Replacements in a minibinder against a Streptomyces CHRD domain-containing protein

The starting design is a 73-residue helical minibinder that lies across the strands of a CHRD domain-containing protein from Streptomyces. All structures and binding outcomes here are computed, not measured.

Target: MIFGPRVGPVMLSIMQGVLMIKARLKASVAALAATVLFTGLSAGEAMAVPNSTKTFSLSGTYQGHTGYTEGYLYFYNRSVGITGTVKSNTTGCVQVVIAVHAGGRETDHQTRTACGRGTGTSTGFNYTASADIPGGADEVEINLAGLDGRGQIDAVITGGRYRP

Starting design: HINLFDVWLLLQLAKGFILKNIDIIEKGKGDKKVKDKLKKELKKKFENAKKPSGLITEEEVEIAFKIASEVID

Modelled complex:
Amino acid sequence: MIFGPRVGPVMLSIMQGVLMIKARLKASVAALAATVLFTGLSAGEAMAVPNSTKTFSLSGTYQGHTGYTEGYLYFYNRSVGITGTVKSNTTGCVQVVIAVHAGGRETDHQTRTACGRGTGTSTGFNYTASADIPGGADEVEINLAGLDGRGQIDAVITGGRYRP
Amino acid sequence: HINLFDVWLLLQLAKGFILKNIDIIEKGKGDKKVKDKLKKELKKKFENAKKPSGLITEEEVEIAFKIASEVID
């Protein structure tokens, strides 16, 4: 495929636009509805006994990126408690990308970034992800990525999938 | 079947690659050899992401690569 030299900010916008088109009407409508309605309802479930608990521990070195992420997943009726840490073992940054799926589609994703070596090289997280459909979450997917100097994902170091 | 999150992740990887190589892409306008080299390098990064990542499939790589290749062109 040959389109010639449309590069720079316009090309970046086109690529982001294509991503939005692929995720288009269904994801946009769902995101707006979820934002408007009630993230606070999930807070009540943090006091409940989880239906299932899973541990994650992902580490590796790939293309000059080294780090780990580890923690716990607490599967509740319509939410997932997610607690853990991400740590860079280089001077650069690593990022954990955590996606929650329910009913075969993504209901939440978040990232946490840890940079540098030595003091302050890890980032802790403890949050509740929405899975507000009947049956709750059916999978959590966790990926550990290395970032470049611009803060963009440069490599996927490792990953895993976790089910209740 | 297609996990849209996997495709999204690969497209984030492609975004980082394109930004890292933006000067080469701009200066290599109309040069098929430069474009083919960049596409080959991006495909390699996608293939490498399959091995360590959470089970990214070849079909997901194909979809993301087609999209990103159009941007490089």

On the binder's first helix, F5 and W8 cover target V97 and H109, with L9, L13 and L19 continuing the nonpolar face. From the second helix, K45 forms a salt bridge with target D154. Each candidate is compared with the template, the best design so far. Replacements always refer to binder positions.

1. What does L13T/D73L do, given that L13 rests on target I153 and D154 and D73 has no lasting contact? It ranks far lower, with no reliable pose. Small, polar threonine may cover that patch poorly, though D73L could share the blame.

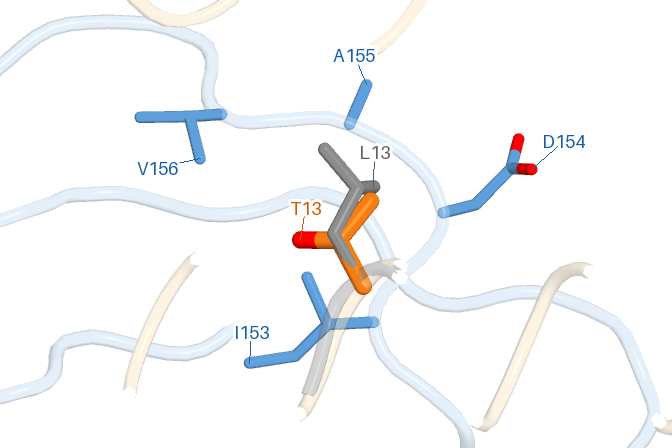
L13T, overlaid on the template's pose near target I153 and D154, with the old side chain gray, the new one orange and target residues blue. These views use one predicted model apiece and draw its polar contacts as dashes; the text goes by what most predictions agree on, which may be fewer bonds.

2. How does G54L/D73F fare, when G54 only grazes target R161 and D73 is free? It is expected to hurt greatly, and no clear binding position emerges. The loop may need glycine's flexibility, or the chain end may tolerate a greasy residue badly.

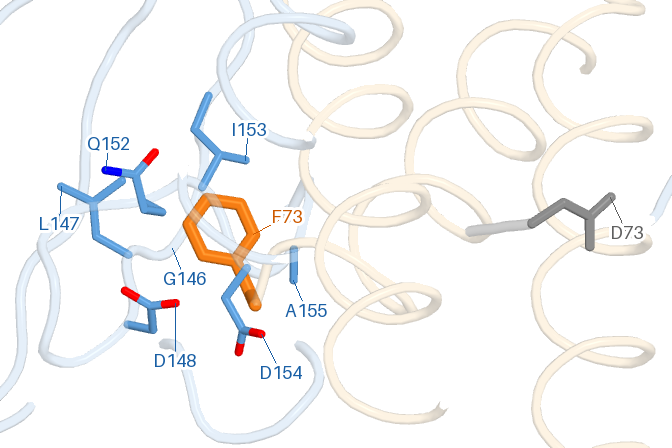
D73F, overlaid on the template's pose near target D148, Q152 and I153.

3. What about L13W/E26T, replacing the leucine on target I153 and D154 and a glutamate that brushes target V7? The candidate comes out far behind in the prediction, its placement uncertain. Tryptophan is plausibly too bulky for leucine's space.

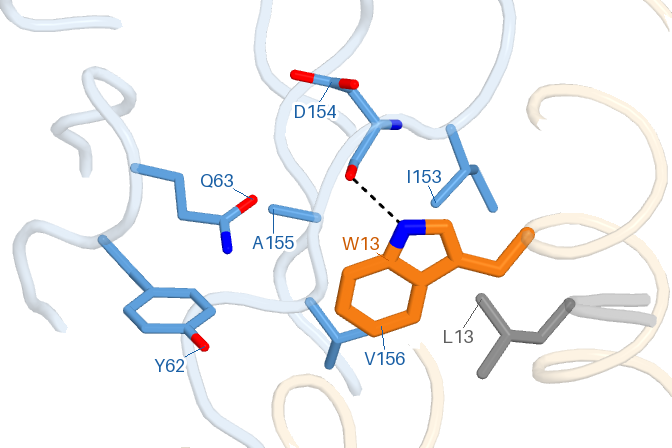
L13W beside target I153, D154 and V156.

4. What follows from D6A/G28Y, where D6 pairs with target R161 but sits near the like-charged target E141, and G28 touches nothing? It ranks far higher and becomes the template. Neither new residue holds a contact, but the pose shifts: binder S53 hydrogen-bonds to target N143, and binder P52 moves from target I157 to V156. Relieving the repulsion may outweigh losing the salt bridge, although Y28 could contribute.

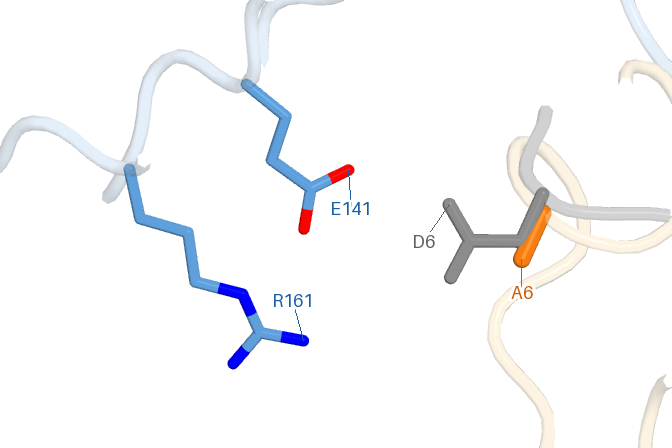
D6A beside target E141 and R161.

5. How does L13F/L19Q compare, changing the leucine on target I153 and D154 and the one on target Q152? It is expected to reduce affinity sharply, and the pose is unresolved. An aromatic ring may again fit position 13 poorly, while glutamine makes position 19 more polar.

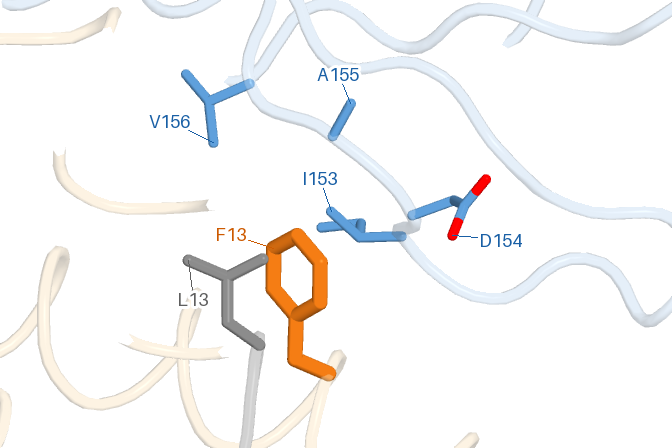
L13F beside target I153, D154 and V156.

6. And L19K/E26D, with L19 against target Q152 and E26 now out of contact? This candidate ranks lower. K19 still meets Q152 in a shifted pose, and D26 touches nothing. Lysine's carbon chain may be an imperfect substitute for leucine, but the contacts do not settle it.

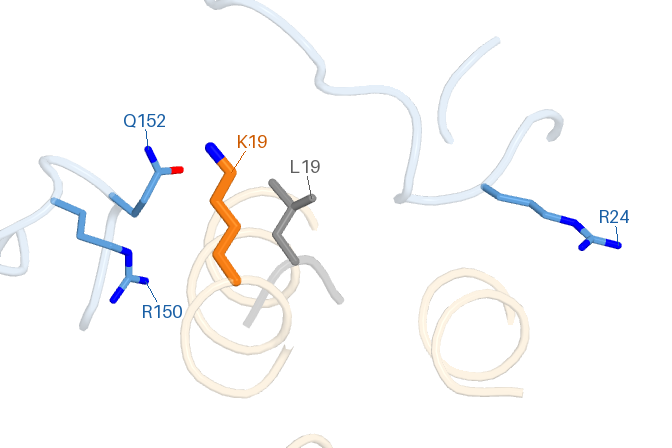
L19K near target R150 and Q152.

7. What happens with L9N/I25R/L55Q, when L9 lies on target N143 and V156, I25 is free, and L55 lies on target E141, N143 and R161? It falls far behind in the prediction, without a dependable pose. Swapping interface leucines for amides probably sacrifices nonpolar burial, which even polar target side chains can offer along their carbon stems.

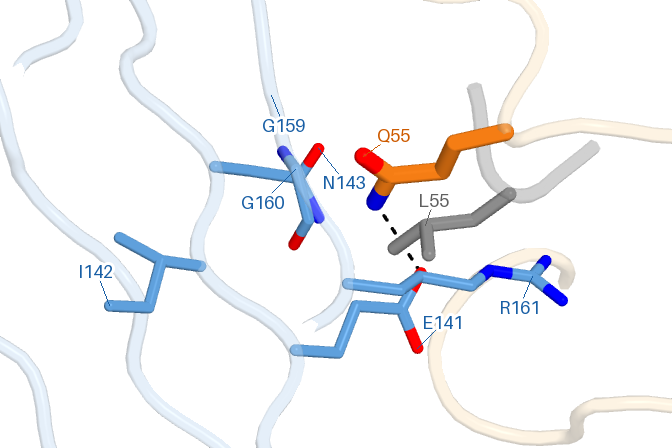
L55Q among target E141, N143 and R161.

8. What is the effect of E26L/I63T, at positions with no stable target contact? It is expected to hurt badly. Both remain unengaged, yet the binder shifts: its F5 leaves target H109, its L55 leaves target N143, and the backbone bond from its S53 to N143 breaks. Threonine on the third helix might weaken the binder's own core.

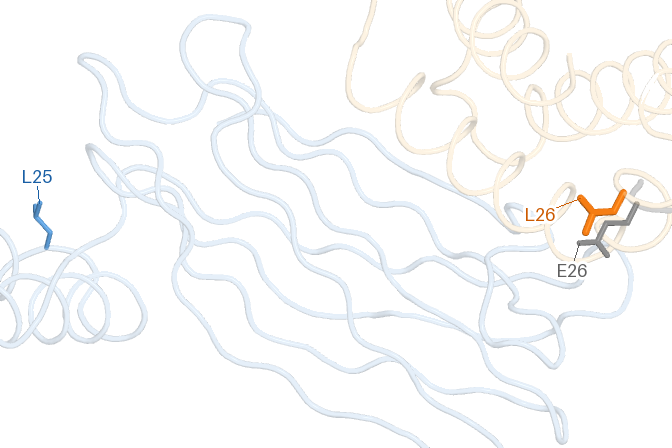
E26L near target L25.

9. Where does W8I/N48I land, given that W8 covers target V97 and H109 and the backbone of N48 bonds to target Y62? It ranks much lower, and no trustworthy pose is found. Isoleucine probably cannot replace tryptophan's broad face, though N48I may also cost something.

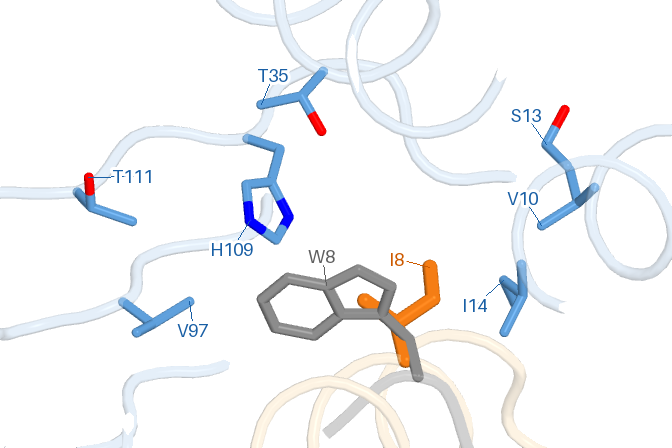
W8I near target V97, H109 and T111.

10. How does I22P/I67K perform, when neither isoleucine touches the target? It comes out far behind in the prediction. The new residues make no contact, but as the pose moves, binder K45 stops packing on target D154, and binder S53 and L55 lose contacts with target N143. Proline within a helix and a charge in place of isoleucine could each disturb the fold.

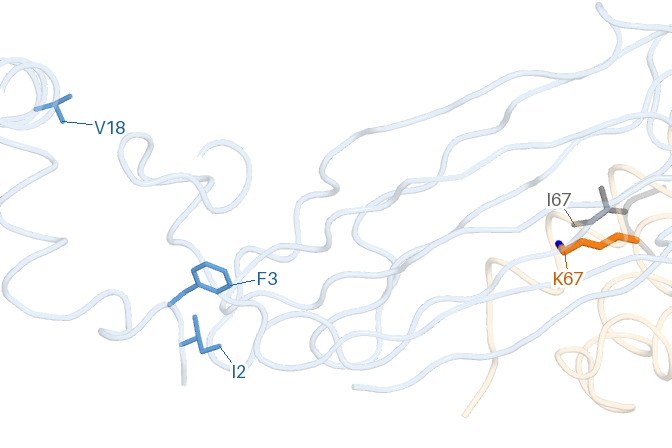
I67K near target I2, F3 and V18.

11. What comes of L9H/L19M, altering the leucine on target N143 and V156 and the one on target Q152? A large drop in affinity is predicted, with no settled pose. Like asparagine, histidine may be too polar for position 9; methionine's share is unknown.

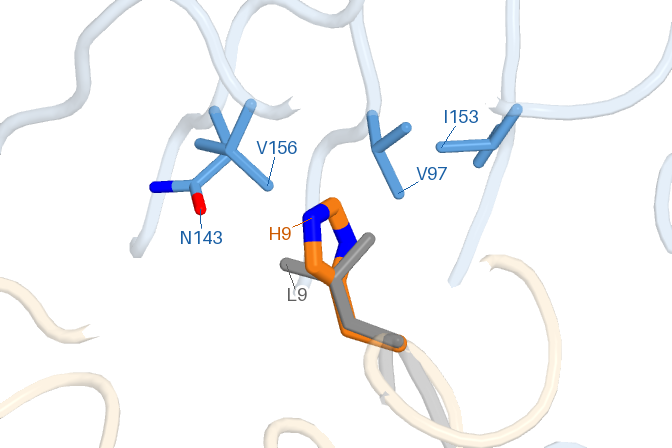
L9H, overlaid on the template's pose near target N143 and V156.

12. What does W8Y/Q12Y bring, where W8 lies on target V97 and H109 and Q12 on target I153? It ranks far lower and cannot be placed reliably. Being aromatic may not suffice at position 8, or tyrosine at 12 may crowd the interface.

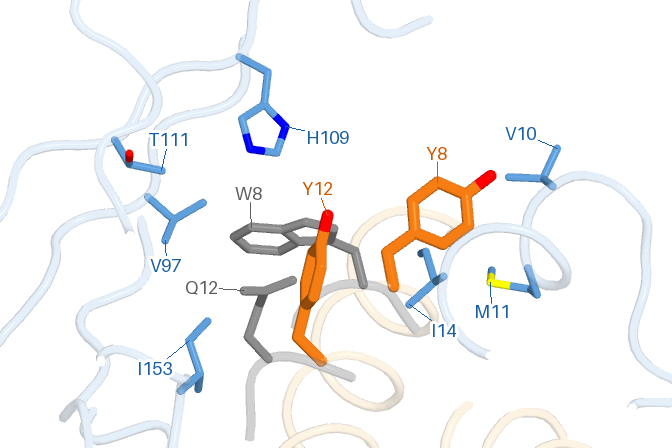
W8Y and Q12Y near target V97, H109 and I153.

13. How about G16M/K29R/L55M, with G16 skimming target D148, Q152 and I153, K29 free, and L55 on target E141, N143 and R161? It is expected to hurt severely, leaving the pose uncertain. Glycine may allow a close approach that methionine blocks, and position 55 may prefer leucine's branched shape.

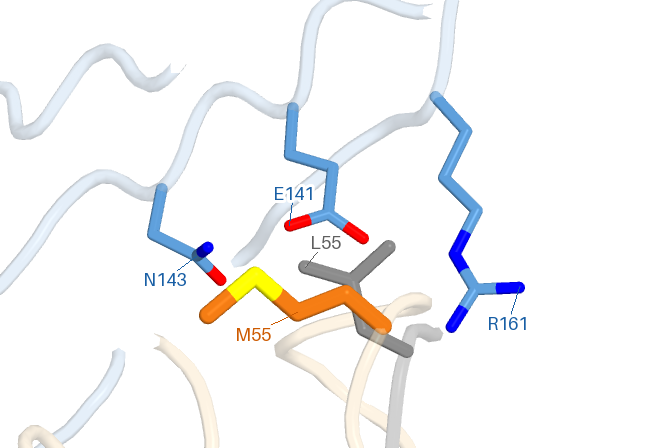
L55M beside target E141, N143 and R161.

14. What results from L13V/E26D, replacing the leucine on target I153 and D154 and the unengaged E26? The candidate ranks much lower. V13 hardly reaches the target, and in the shifted pose binder W8 loses target V97 and binder K45 stops packing on D154. Gains, including a salt bridge from D26 to target R6, do not compensate. Valine appears too short.

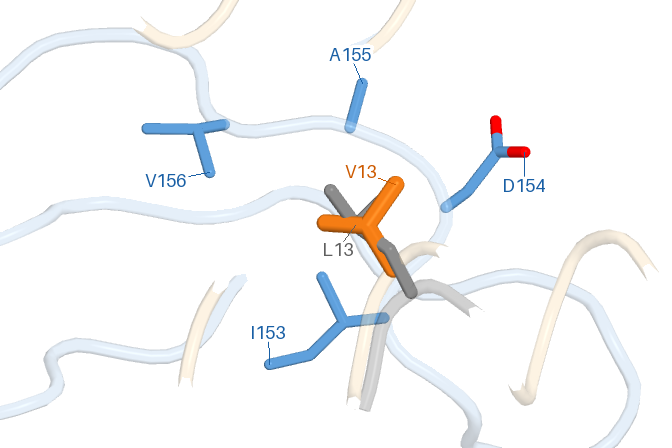
L13V beside target I153, D154 and V156.

15. How does L9I/E70K do, given that L9 touches target N143 and V156 and E70 touches nothing? It comes out ahead in the prediction and becomes the template. The pose shifts, I9 keeps only N143, and K70 makes no contact. Isoleucine preserves the nonpolar character, but the contacts do not explain the gain, which might come from the charge reversal.

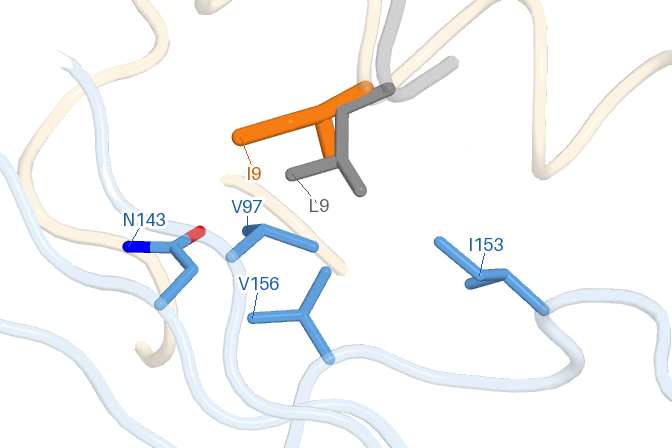
L9I near target N143 and V156.

16. What about A6M/I9L, where A6 is out of contact and I9 rests on target N143? It ranks far lower. L9 regains target V156, and M6 brushes target E141, N143 and R161. Binder L55 trades E141 for target G160, while binder P52 loses V156 and S53 loses its backbone bond to N143. Since leucine served in earlier templates, crowding by methionine is the likelier cause.

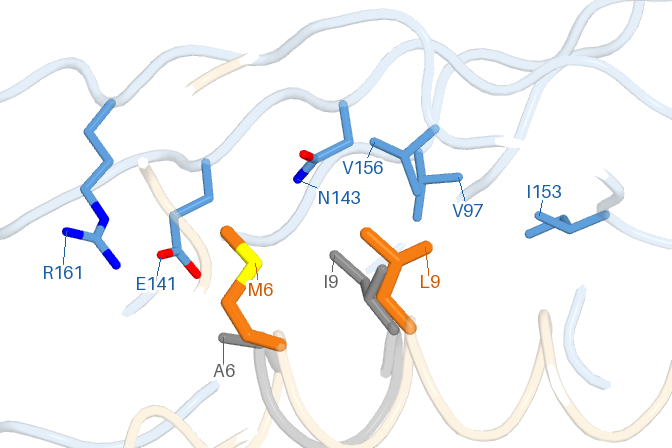
I9L and A6M near target E141, N143, V156 and R161.

17. What changes with A6M/P52N, when A6 is free and P52 lies on target Y62 and V156 and bonds backbone to backbone with target G159? The prediction is about level, so the template stays. M6 meets target E141, and N52 hydrogen-bonds to the V156 backbone. Binder N48 gains a bond to Y62, but binder F5 leaves E141 and W8 leaves target V97 and H109. The new bonds may offset a cost from methionine.

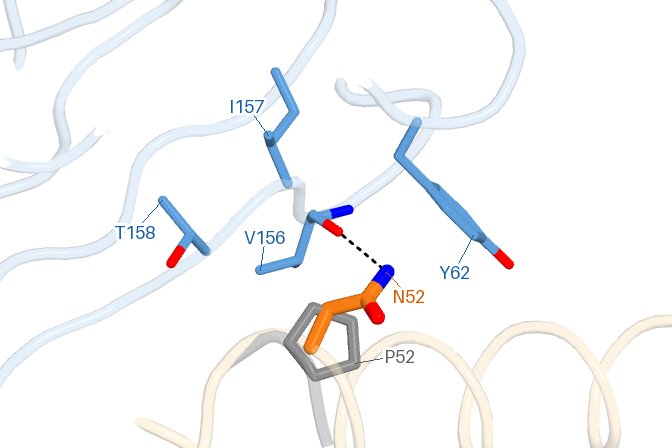
P52N beside target Y62, V156 and I157.

18. How does I9L/K35I/P52N fare, with I9 on target N143, K35 free, and P52 against target Y62, V156 and G159? It is expected to enhance affinity and becomes the template. L9 reaches V156 again, I35 touches nothing, and N52 bonds to the V156 backbone while keeping the G159 bond. In the shifted pose, binder N48 bonds to Y62 and binder F5 trades target E141 for E106. Asparagine's amide, which proline lacks, plausibly suits the strand's exposed backbone, though no replacement is tested alone.

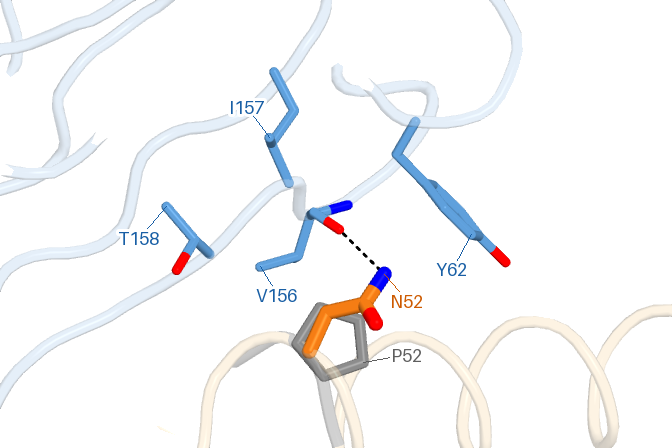
P52N near target Y62, V156 and T158.

The best design overall is candidate 18, which carries D6A/G28Y/K35I/P52N/E70K. It ranks far higher than the start, and its interface is predicted with confidence.

Final design: HINLFAVWLLLQLAKGFILKNIDIIEKYKGDKKVIDKLKKELKKKFENAKKNSGLITEEEVEIAFKIASKVID

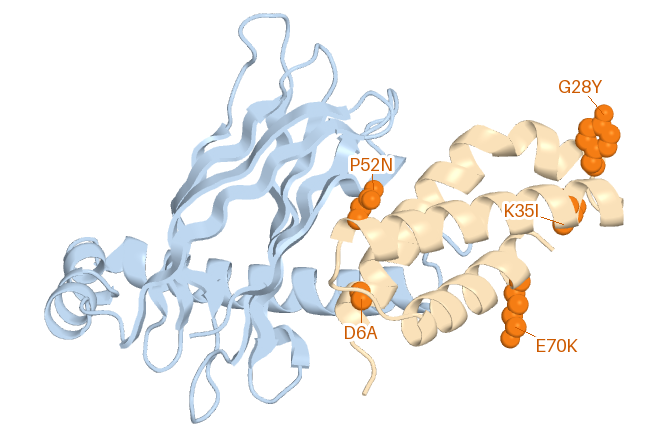
The final complex, with the target pale blue, the binder pale orange and side chains that differ from the start as orange spheres.

Against this target, the predictions favor a nonpolar first helix: aromatic F5 and W8 over target V97 and H109, leucine or isoleucine at 9 by target N143, and leucine at 13 on target I153 and D154 and at 19 on target Q152. Binder L55 covers target E141 and G159 through R161. Polar contacts complete the interface, joining binder N3 to target E141, K45 to D154, N48 to Y62, N52 to the V156 and G159 backbone, and S53 to N143.

They also favor a small, neutral residue at binder position 6, near target E141. Although the replacements always come in combination, the pattern argues against resizing L13 or W8, putting polar residues at 9 or 55, enlarging G16 or G54, and replacing helical isoleucines with proline or polar residues, even away from the interface.